# Designing an antibody against Streptococcus chorismate mutase

The target is chorismate mutase from Streptococcus: MNLEQLRRELDFVDVQLVILLEKRMDLVNQIAAYKKREQIDVLNRKRETSILEMVSTNIQNTDYEKTILETFESIMTHSRLYQYQRLANDKD

The starting antibody Fv, numbered sequentially along each chain, is: VH: EVQLVESGGGLVQPGGSLRLSCAASGFTLSYRIIHWVRQAPGQGLEWVAYIFAFVDSTSYADSVKGRFTISADTSKNTAYLQMNSLRAEDTAVYYCARLPQAPGGIGRPTELKYWGQGTLVTVSS VL: DIQMTQSPSSLSASVGDRVTITCRASQSIGNDLAWYQQKPGKAPKLLIYSASTLQSGVPSRFSGSRSGTDFTLTISSLQPEDFATYYCQQYDVDTLPFTFGQGTKVEIK

The predicted pose of the binder on its target:
């Protein structure tokens, strides 16, 4: 497979990642609304630890562990920042 | 393959200190949650603490909070349990383990059954 | 803390018997329950996780079920190698500490 073909395959994968990230953010948005109603804190460190271990156990190629775990940590950090911003913007 | 090996147990007087080690092989310790679980002679199992070194996440049972500290050295692929202000009720076999995660059943099959052989800690005067 | 009340504390049974061990959680833990077998001088061995999922390599005579906060381990036809102590364990990460039942000793006659 040449470079042009590899780049096209990567582009397709990246589009799928965007679609999945949007779906994830839709769920985050629903969770934020629930947390607001129930007055639950945005940060759940125990839950986030569990998610990251689940990510780790689903990685087959151990050469990718560091990169994928760091990427998921960033996703979760930005998701948490979005939830904080949403709660602040919804105040009177 | 995947192994967890505890060491550092022994006899110690009340009020003393001891450091346990959990050496891991066959996986990168910092990318998994490592638990300490203890079992007093003739008694059941008691969860003690965990560490997820990747994000420096730790938690402790109330019975040991303030006295025990869990840590990891990623360069040695080893977790540690520093036990201070030891009491007679801390006498137990201490295991390090990888325990079931939640939510279960989603994703690829996982290996959930890795326990070390245990190391005995005896606290008596 | 979530308390796991395990019963019975001990039982005696014959080879071939159906054995049932129960655990009750003091509050909802969903399906976040594991069953372990422990033989003297050995580390615990995982039998079942997620309340009813059989761990790889565990004989099919072992099964688990849940009804609300009541969890059951069943050995459909007891074998001589099943002499051991059995523990349930809850692992709901939102409700630390993780807790174990007090154990059930199974004796074979």
């Amino acid at each position: 497979m040449n470079l042009e073909q590899l780049r096209r395959e990567l582009d397709f994968v990246d589009v799928q990642l965007v679609i999945l990230l949007e779906k994830r953010m839709d769920l985050v948005n629903q969770i934020a609304a629930y947390k607001k109603r129930e007055q639950i804190d945005v940060l759940n460190r125990k839950r986030e630890t569990s998610i990251l271990e689940m990510v780790s156990t689903n990685i087959q190629n151990t050469d990718y562990e560091k990169t994928i775990l760091e990427t998921f940590e960033s996703i979760m950090t930005h998701s948490r920042l979005y939830q904080y911003q949403r709660l602040a913007n919804d105040k009177d | 393959e995947v192994q967890l090996v505890e060491s550092g147990g022994g006899l110690v007087q009340p009020g003393g200190s001891l450091r346990l080690s959990c050496a891991a092989s066959g996986f990168t310790l910092s990318y998994r949650i490592i638990h300490w679980v203890r079992q007093a002679p003739g008694q059941g199992l008691e969860w003690v603490a965990y560490i997820f070194a990747f994000v420096d996440s730790t938690s402790y049972a109330d019975s040991v909070k303030g006295r025990f500290t869990i840590s990891a050295d990623t360069s040695k692929n080893t977790a540690y349990l520093q036990m201070n202000s030891l009491r007679a009720e801390d006498t137990a076999v201490y295991y390090c383990a990888r325990l079931p995660q939640a939510p279960g059943g989603i994703g690829r099959p996982t290996e959930l059954k890795y326990w070390g052989q245990g190391t005995l800690v005896t606290v008596s005067s | 803390d979530i308390q796991m009340t395990q019963s019975p504390s001990s039982l005696s049974a014959s080879v071939g018997d159906r054995v049932t061990i129960t655990c009750r959680a003091s509050q909802s833990i969903g399906n976040d329950l594991a069953w372990y077998q422990q033989k003297p001088g050995k580390a615990p061995k995982l039998l079942i996780y997620s309340a009813s999922t059989l761990q790889s390599g565990v004989p099919s005579r072992f099964s688990g079920s849940r009804s609300g906060t009541d969890f059951t381990l069943t050995i459909s036809s007891l074998q001589p190698e099943d002499f051991a102590t059995y523990y349930c364990q809850q692992y709901d990460v939102d409700t630390l500490p993780f807790t174990f039942g007090q154990g059930t000793k199974v004796e074979i006659k």

All structures and binding outcomes described here are computed predictions, not measurements.

## The heavy-chain loops and the target's helices

What is heavy-chain S57D/G107L with light-chain T95S likely to do to binding? It is predicted to enhance it. In CDR-H2, D57 keeps the serine's hydrogen bond to target T49 and now rests against target R45, a suitable neighbor for an acid. Heavy-chain L107 and light-chain S95 make no lasting contact. The aspartate is the plausible contributor, but its effect is not isolated. All three substitutions carry forward.

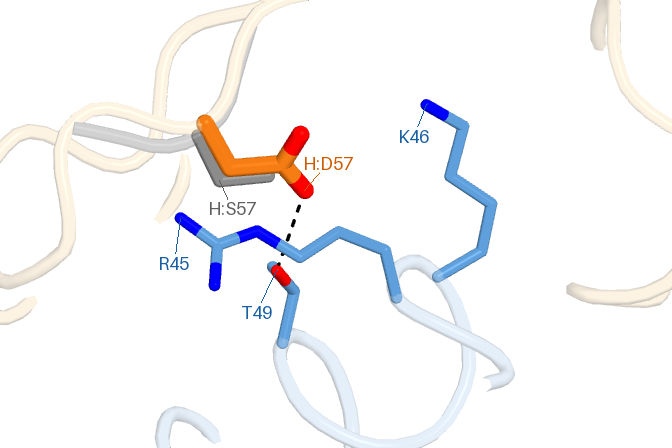
Heavy-chain S57D is shown with the old side chain in gray, the new one in orange and target R45, K46 and T49 in blue. Throughout, dashed lines are the polar contacts of just the one model drawn; the discussion ignores those that don't recur across predictions.

Is heavy-chain I33K/P100G/Q101K tolerated without loss of affinity? No, predicted affinity falls. In CDR-H1, K33 forms a salt bridge with target E53 but loses the isoleucine's packing against target T49. In CDR-H3, K101 gives up the glutamine's hydrogen bond to target S50, and G100 may loosen the loop. The new charge pair apparently cannot cover these costs, and the variant is dropped.

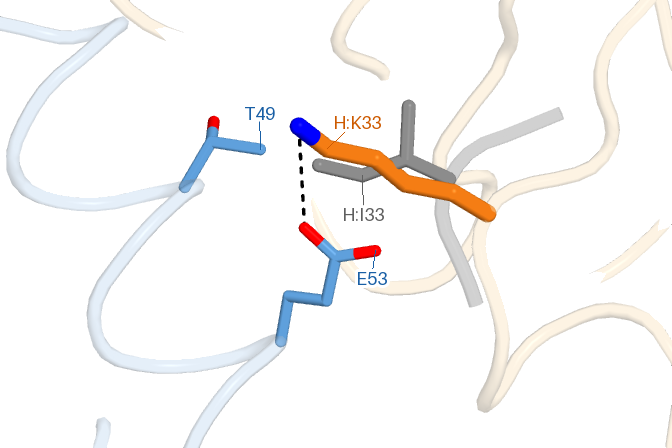
Heavy-chain I33K is shown beside target T49 and E53.

In which direction does heavy-chain R32W/F52Y/P103L push binding? Nowhere much; the prediction stays about level. W32 trades a salt bridge with target E65 for packing against target E53. Y52 still covers target T49 and L52, and L103 lies against target S50 and I51 as the proline does. Gains and losses may cancel, and the best design so far stands.

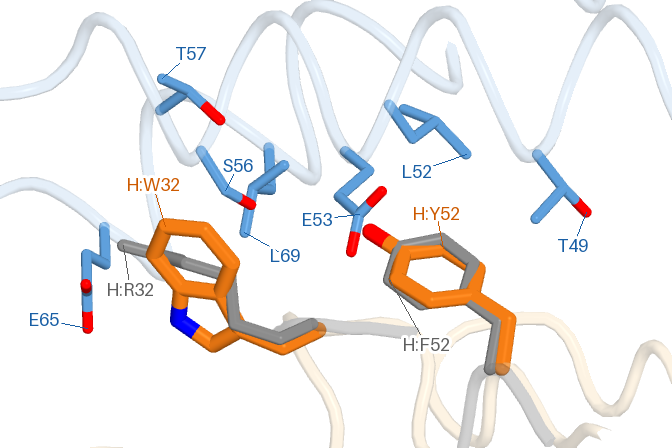
Heavy-chain R32W/F52Y is shown with target T49, L52, E53, S56, T57, E65 and L69.

## CDR-L3 and its surroundings

Is binding to the target worse or better with light-chain P97R? Better, by prediction, and the substitution is kept. Neither residue makes steady contact with the target, so direct contacts do not explain the gain. The pose shifts, however: heavy-chain Y50 gains a hydrogen bond to target K46, and heavy-chain Q101 gains one to the backbone of target I59. Replacing the proline may change how the antibody seats itself.

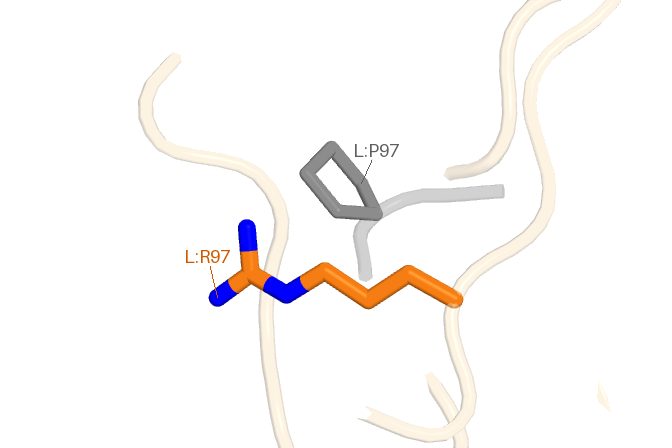
Light-chain P97R is shown with the old binder laid onto the new pose and no target residue near enough to draw.

What is heavy-chain P100A with light-chain S95T/L96F likely to do to binding? It is expected to diminish it sharply, so the variant is set aside. Little changes locally: light-chain F96 meets target K46, T49 and S50 just as the leucine does. Elsewhere, heavy-chain D57 loses its hydrogen bond to target T49, and heavy-chain R108 loses its salt bridge with target E53. The bulkier ring or a less rigid CDR-H3 could be responsible.

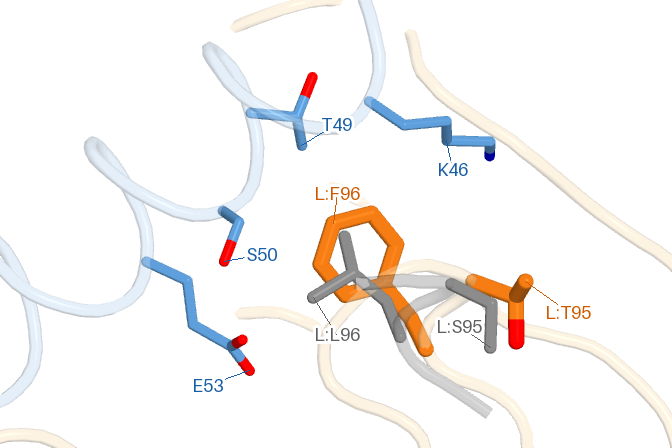
Light-chain S95T/L96F is shown near target K46, T49, S50 and E53.

## CDR-H3 along the target helix

Is heavy-chain L107G/R108P tolerated without loss of affinity? No, modelled affinity is lost. In the best design so far, R108 hydrogen-bonds to the side chain and backbone of target S50, pairs with target E53 and leans on target M54. Proline keeps only the last contact, and G107 lacks the backbone hydrogen bond that L107 makes to target N58. Neither substitution is retained.

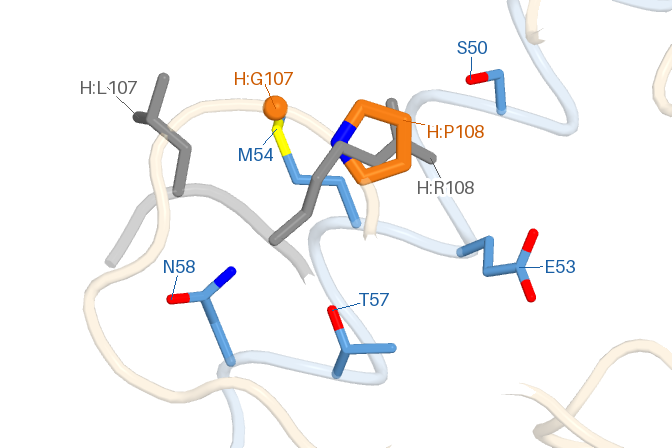
Heavy-chain L107G/R108P is shown with target S50, E53, M54, T57 and N58.

In which direction does heavy-chain R108L with light-chain S95W push binding? Downward, in the prediction. The leucine packs against target E53 and M54, and the tryptophan adds packing against target K46, which the serine only grazes. These contacts seem a poor exchange for the arginine's hydrogen bonds and salt bridge, and the pair is discarded.

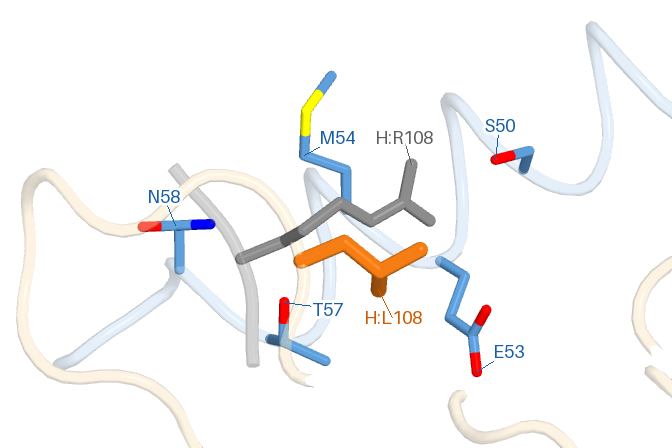
Heavy-chain R108L is shown beside target S50, E53, M54, T57 and N58.

## CDR-H2 and the neighboring loops

Is binding worse or better with heavy-chain Y50K and light-chain D94E? It is computed to be far worse. The tyrosine's hydrogen bond to target K46 disappears, and heavy-chain D57 loses both its salt bridge with that residue and its hydrogen bond to target T49. Light-chain E94, like the aspartate, only brushes target K46. A new positive charge near the target's lysine plausibly disturbs this network, and the variant is rejected.

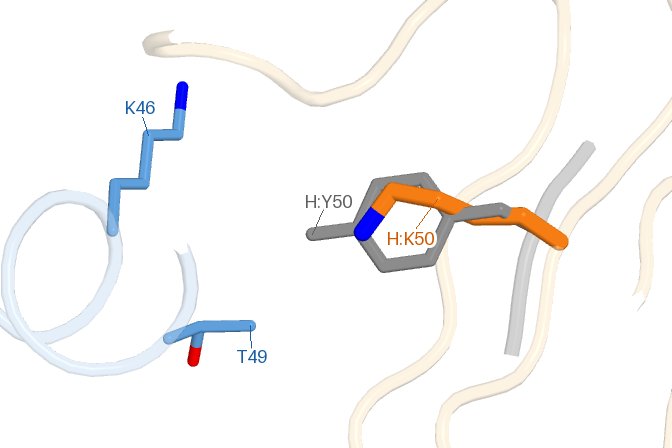
Heavy-chain Y50K is shown with target K46 and T49.

What is heavy-chain Y50H/Q101R likely to do to binding? It is predicted to enhance it, and both substitutions carry forward. H50 also gives up the hydrogen bond to target K46, so that bond appears dispensable. This time heavy-chain D57 keeps its polar contacts and adds packing against target K46. R101 exchanges hydrogen bonds to the backbone of target T57 and I59 for packing against target Q60. Either substitution, or both, may supply the gain.

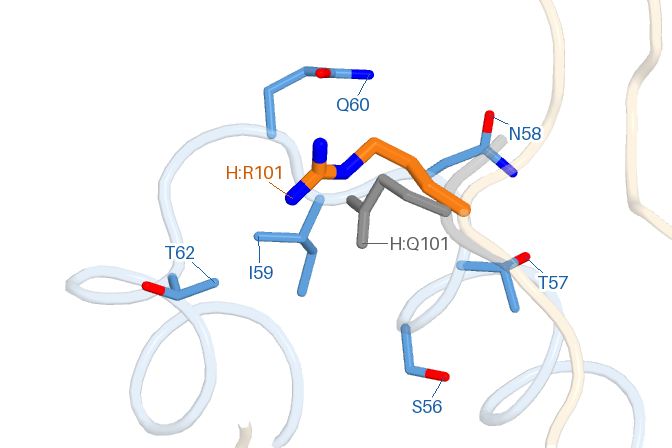
Heavy-chain Q101R is shown with target S56, T57, N58, I59, Q60 and T62.

Is heavy-chain R101M/P109N tolerated without loss of affinity? No, expected affinity drops. The methionine lies against target S50 and E53 instead of Q60, and the asparagine loses the proline's packing against target T57. Backbone hydrogen bonds from heavy-chain A102 and L107 to target T57 and N58 also vanish, suggesting that CDR-H3 rearranges. The best design so far is unchanged.

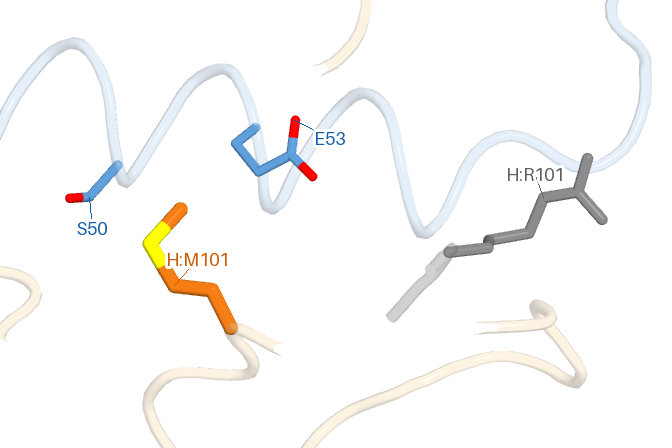
Heavy-chain R101M is shown near target S50 and E53, with the old binder laid onto the new pose.

In which direction does heavy-chain F52S/F54W/P109N push binding? Steeply downward, by prediction, and the variant is dropped. Beforehand, F52 covers target T49, L52 and E53, F54 covers target L52, L69, E70 and E73, and P109 meets target T57. The variant cannot be placed reliably on the target, so its contacts are unknown. Losing the F52 ring is a reasonable suspect, but the other substitutions may share the blame.

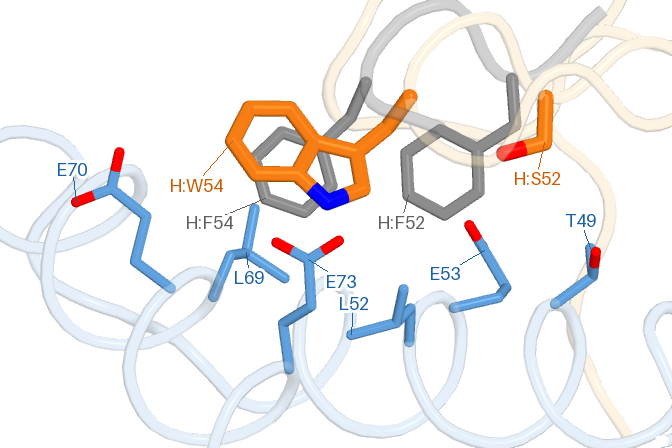
Heavy-chain F52S/F54W is shown with target T49, L52, E53, L69, E70 and E73.

Is binding worse or better with heavy-chain F54W/D57R? Worse, as modelled, so neither is kept. W54 gains a hydrogen bond to target E73 but leaves target L52. R57 loses the aspartate's salt bridge with target K46 and hydrogen bond to target T49, and brings a positive charge close to target R45. Charge reversal probably hurts here, though the larger ring may too.

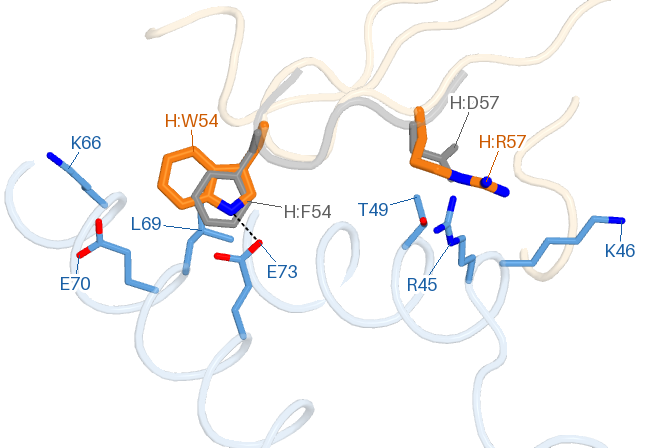
Heavy-chain F54W/D57R is shown with target R45, K46, T49, K66, L69, E70 and E73.

## Around target L52, E53 and M54

What is heavy-chain R108N likely to do to binding? It is predicted to diminish it. Asparagine still touches target M54 but makes none of the arginine's polar contacts with target S50 and E53. Because this substitution comes alone, the loss belongs to this position, where a short, neutral polar side chain seems insufficient. The arginine stays.

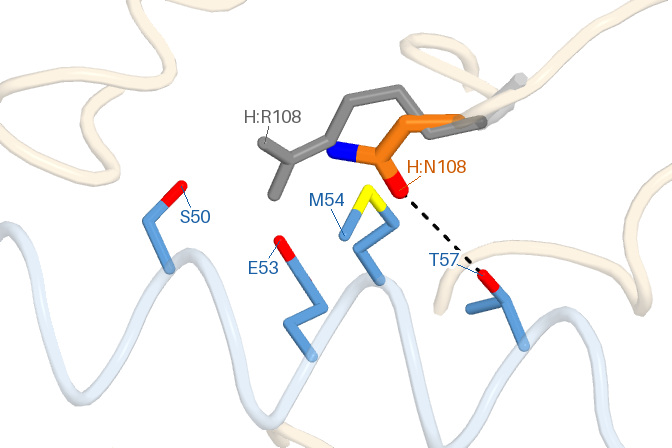
Heavy-chain R108N is shown beside target S50, E53, M54 and T57.

Is heavy-chain R108E tolerated without loss of affinity? No, computed affinity declines, and the arginine again stays. Glutamate removes a positive charge near target R47 and keeps contact with target M54. However, it loses the hydrogen bonds to target S50 and sets a negative charge beside target E53, likely turning attraction into repulsion.

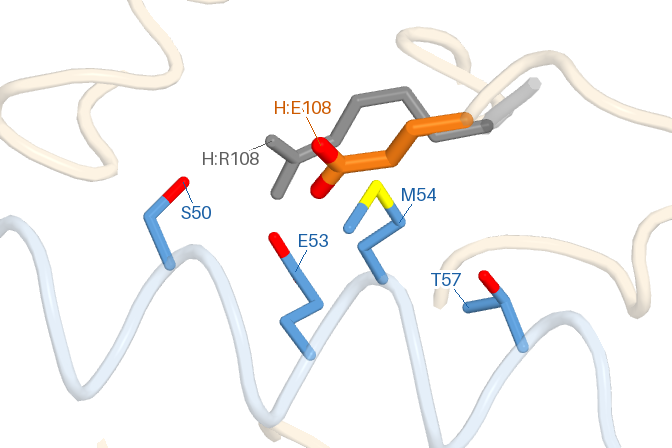
Heavy-chain R108E is shown with target S50, E53, M54 and T57.

In which direction does heavy-chain F54L/L99S push binding? Downward, in the prediction. Where phenylalanine spans target L52, L69, E70 and E73, the smaller L54 reaches only L69. Heavy-chain position 99 hardly meets the target with either side chain. Reduced packing is the simplest reading, although S99 could alter the support for CDR-H3. The variant is not kept.

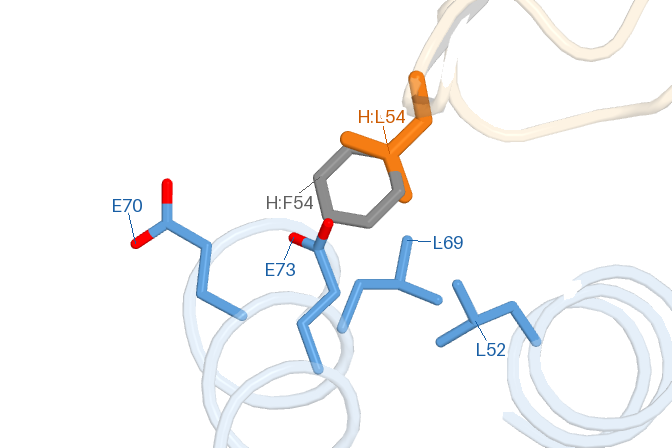
Heavy-chain F54L is shown beside target L52, L69, E70 and E73.

## The whole interface

The best design overall carries heavy-chain Y50H/S57D/Q101R/G107L and light-chain T95S/P97R. It is predicted to bind far better than the starting antibody, and its interface is modelled with confidence.

Its sequence is: VH: EVQLVESGGGLVQPGGSLRLSCAASGFTLSYRIIHWVRQAPGQGLEWVAHIFAFVDDTSYADSVKGRFTISADTSKNTAYLQMNSLRAEDTAVYYCARLPRAPGGILRPTELKYWGQGTLVTVSS VL: DIQMTQSPSSLSASVGDRVTITCRASQSIGNDLAWYQQKPGKAPKLLIYSASTLQSGVPSRFSGSRSGTDFTLTISSLQPEDFATYYCQQYDVDSLRFTFGQGTKVEIK

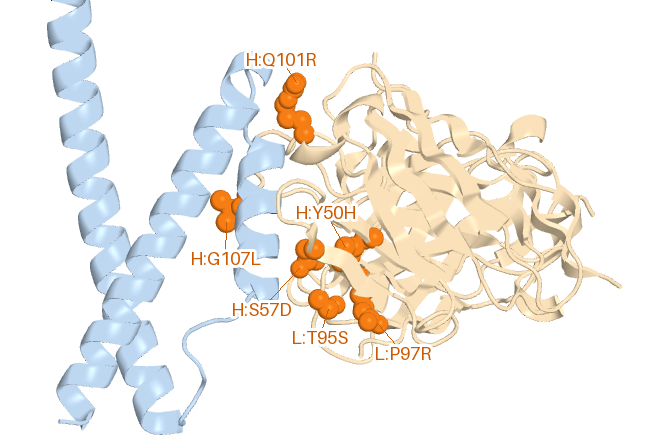
The final complex is shown with the target in pale blue, the binder in pale orange and the side chains that differ from the start as orange spheres.

The predictions favor charges matched to their local partners. Heavy-chain position 108 prefers arginine, which reaches target S50 and E53 while lying against M54. Heavy-chain position 57 suits aspartate, which engages target K46 and T49.

They also favor aromatic cover of the helices, with heavy-chain F52 and F54 around target L52, and heavy-chain F54 and the unvaried Y31 against target L69. In CDR-H3, R101 and P109 accompany a loop shape that allows backbone hydrogen bonds to target T57 and N58. Light-chain Y91, V93 and L96 add contacts to target E53, S50 and K46, while light-chain R97 appears to help indirectly.

The predictions argue against shortening heavy-chain R108 or reversing its charge. More tentatively, since these substitutions come in combinations, they disfavor heavy-chain K50 or R57 near the target's basic R45 and K46, and smaller side chains in place of the CDR-H2 phenylalanines.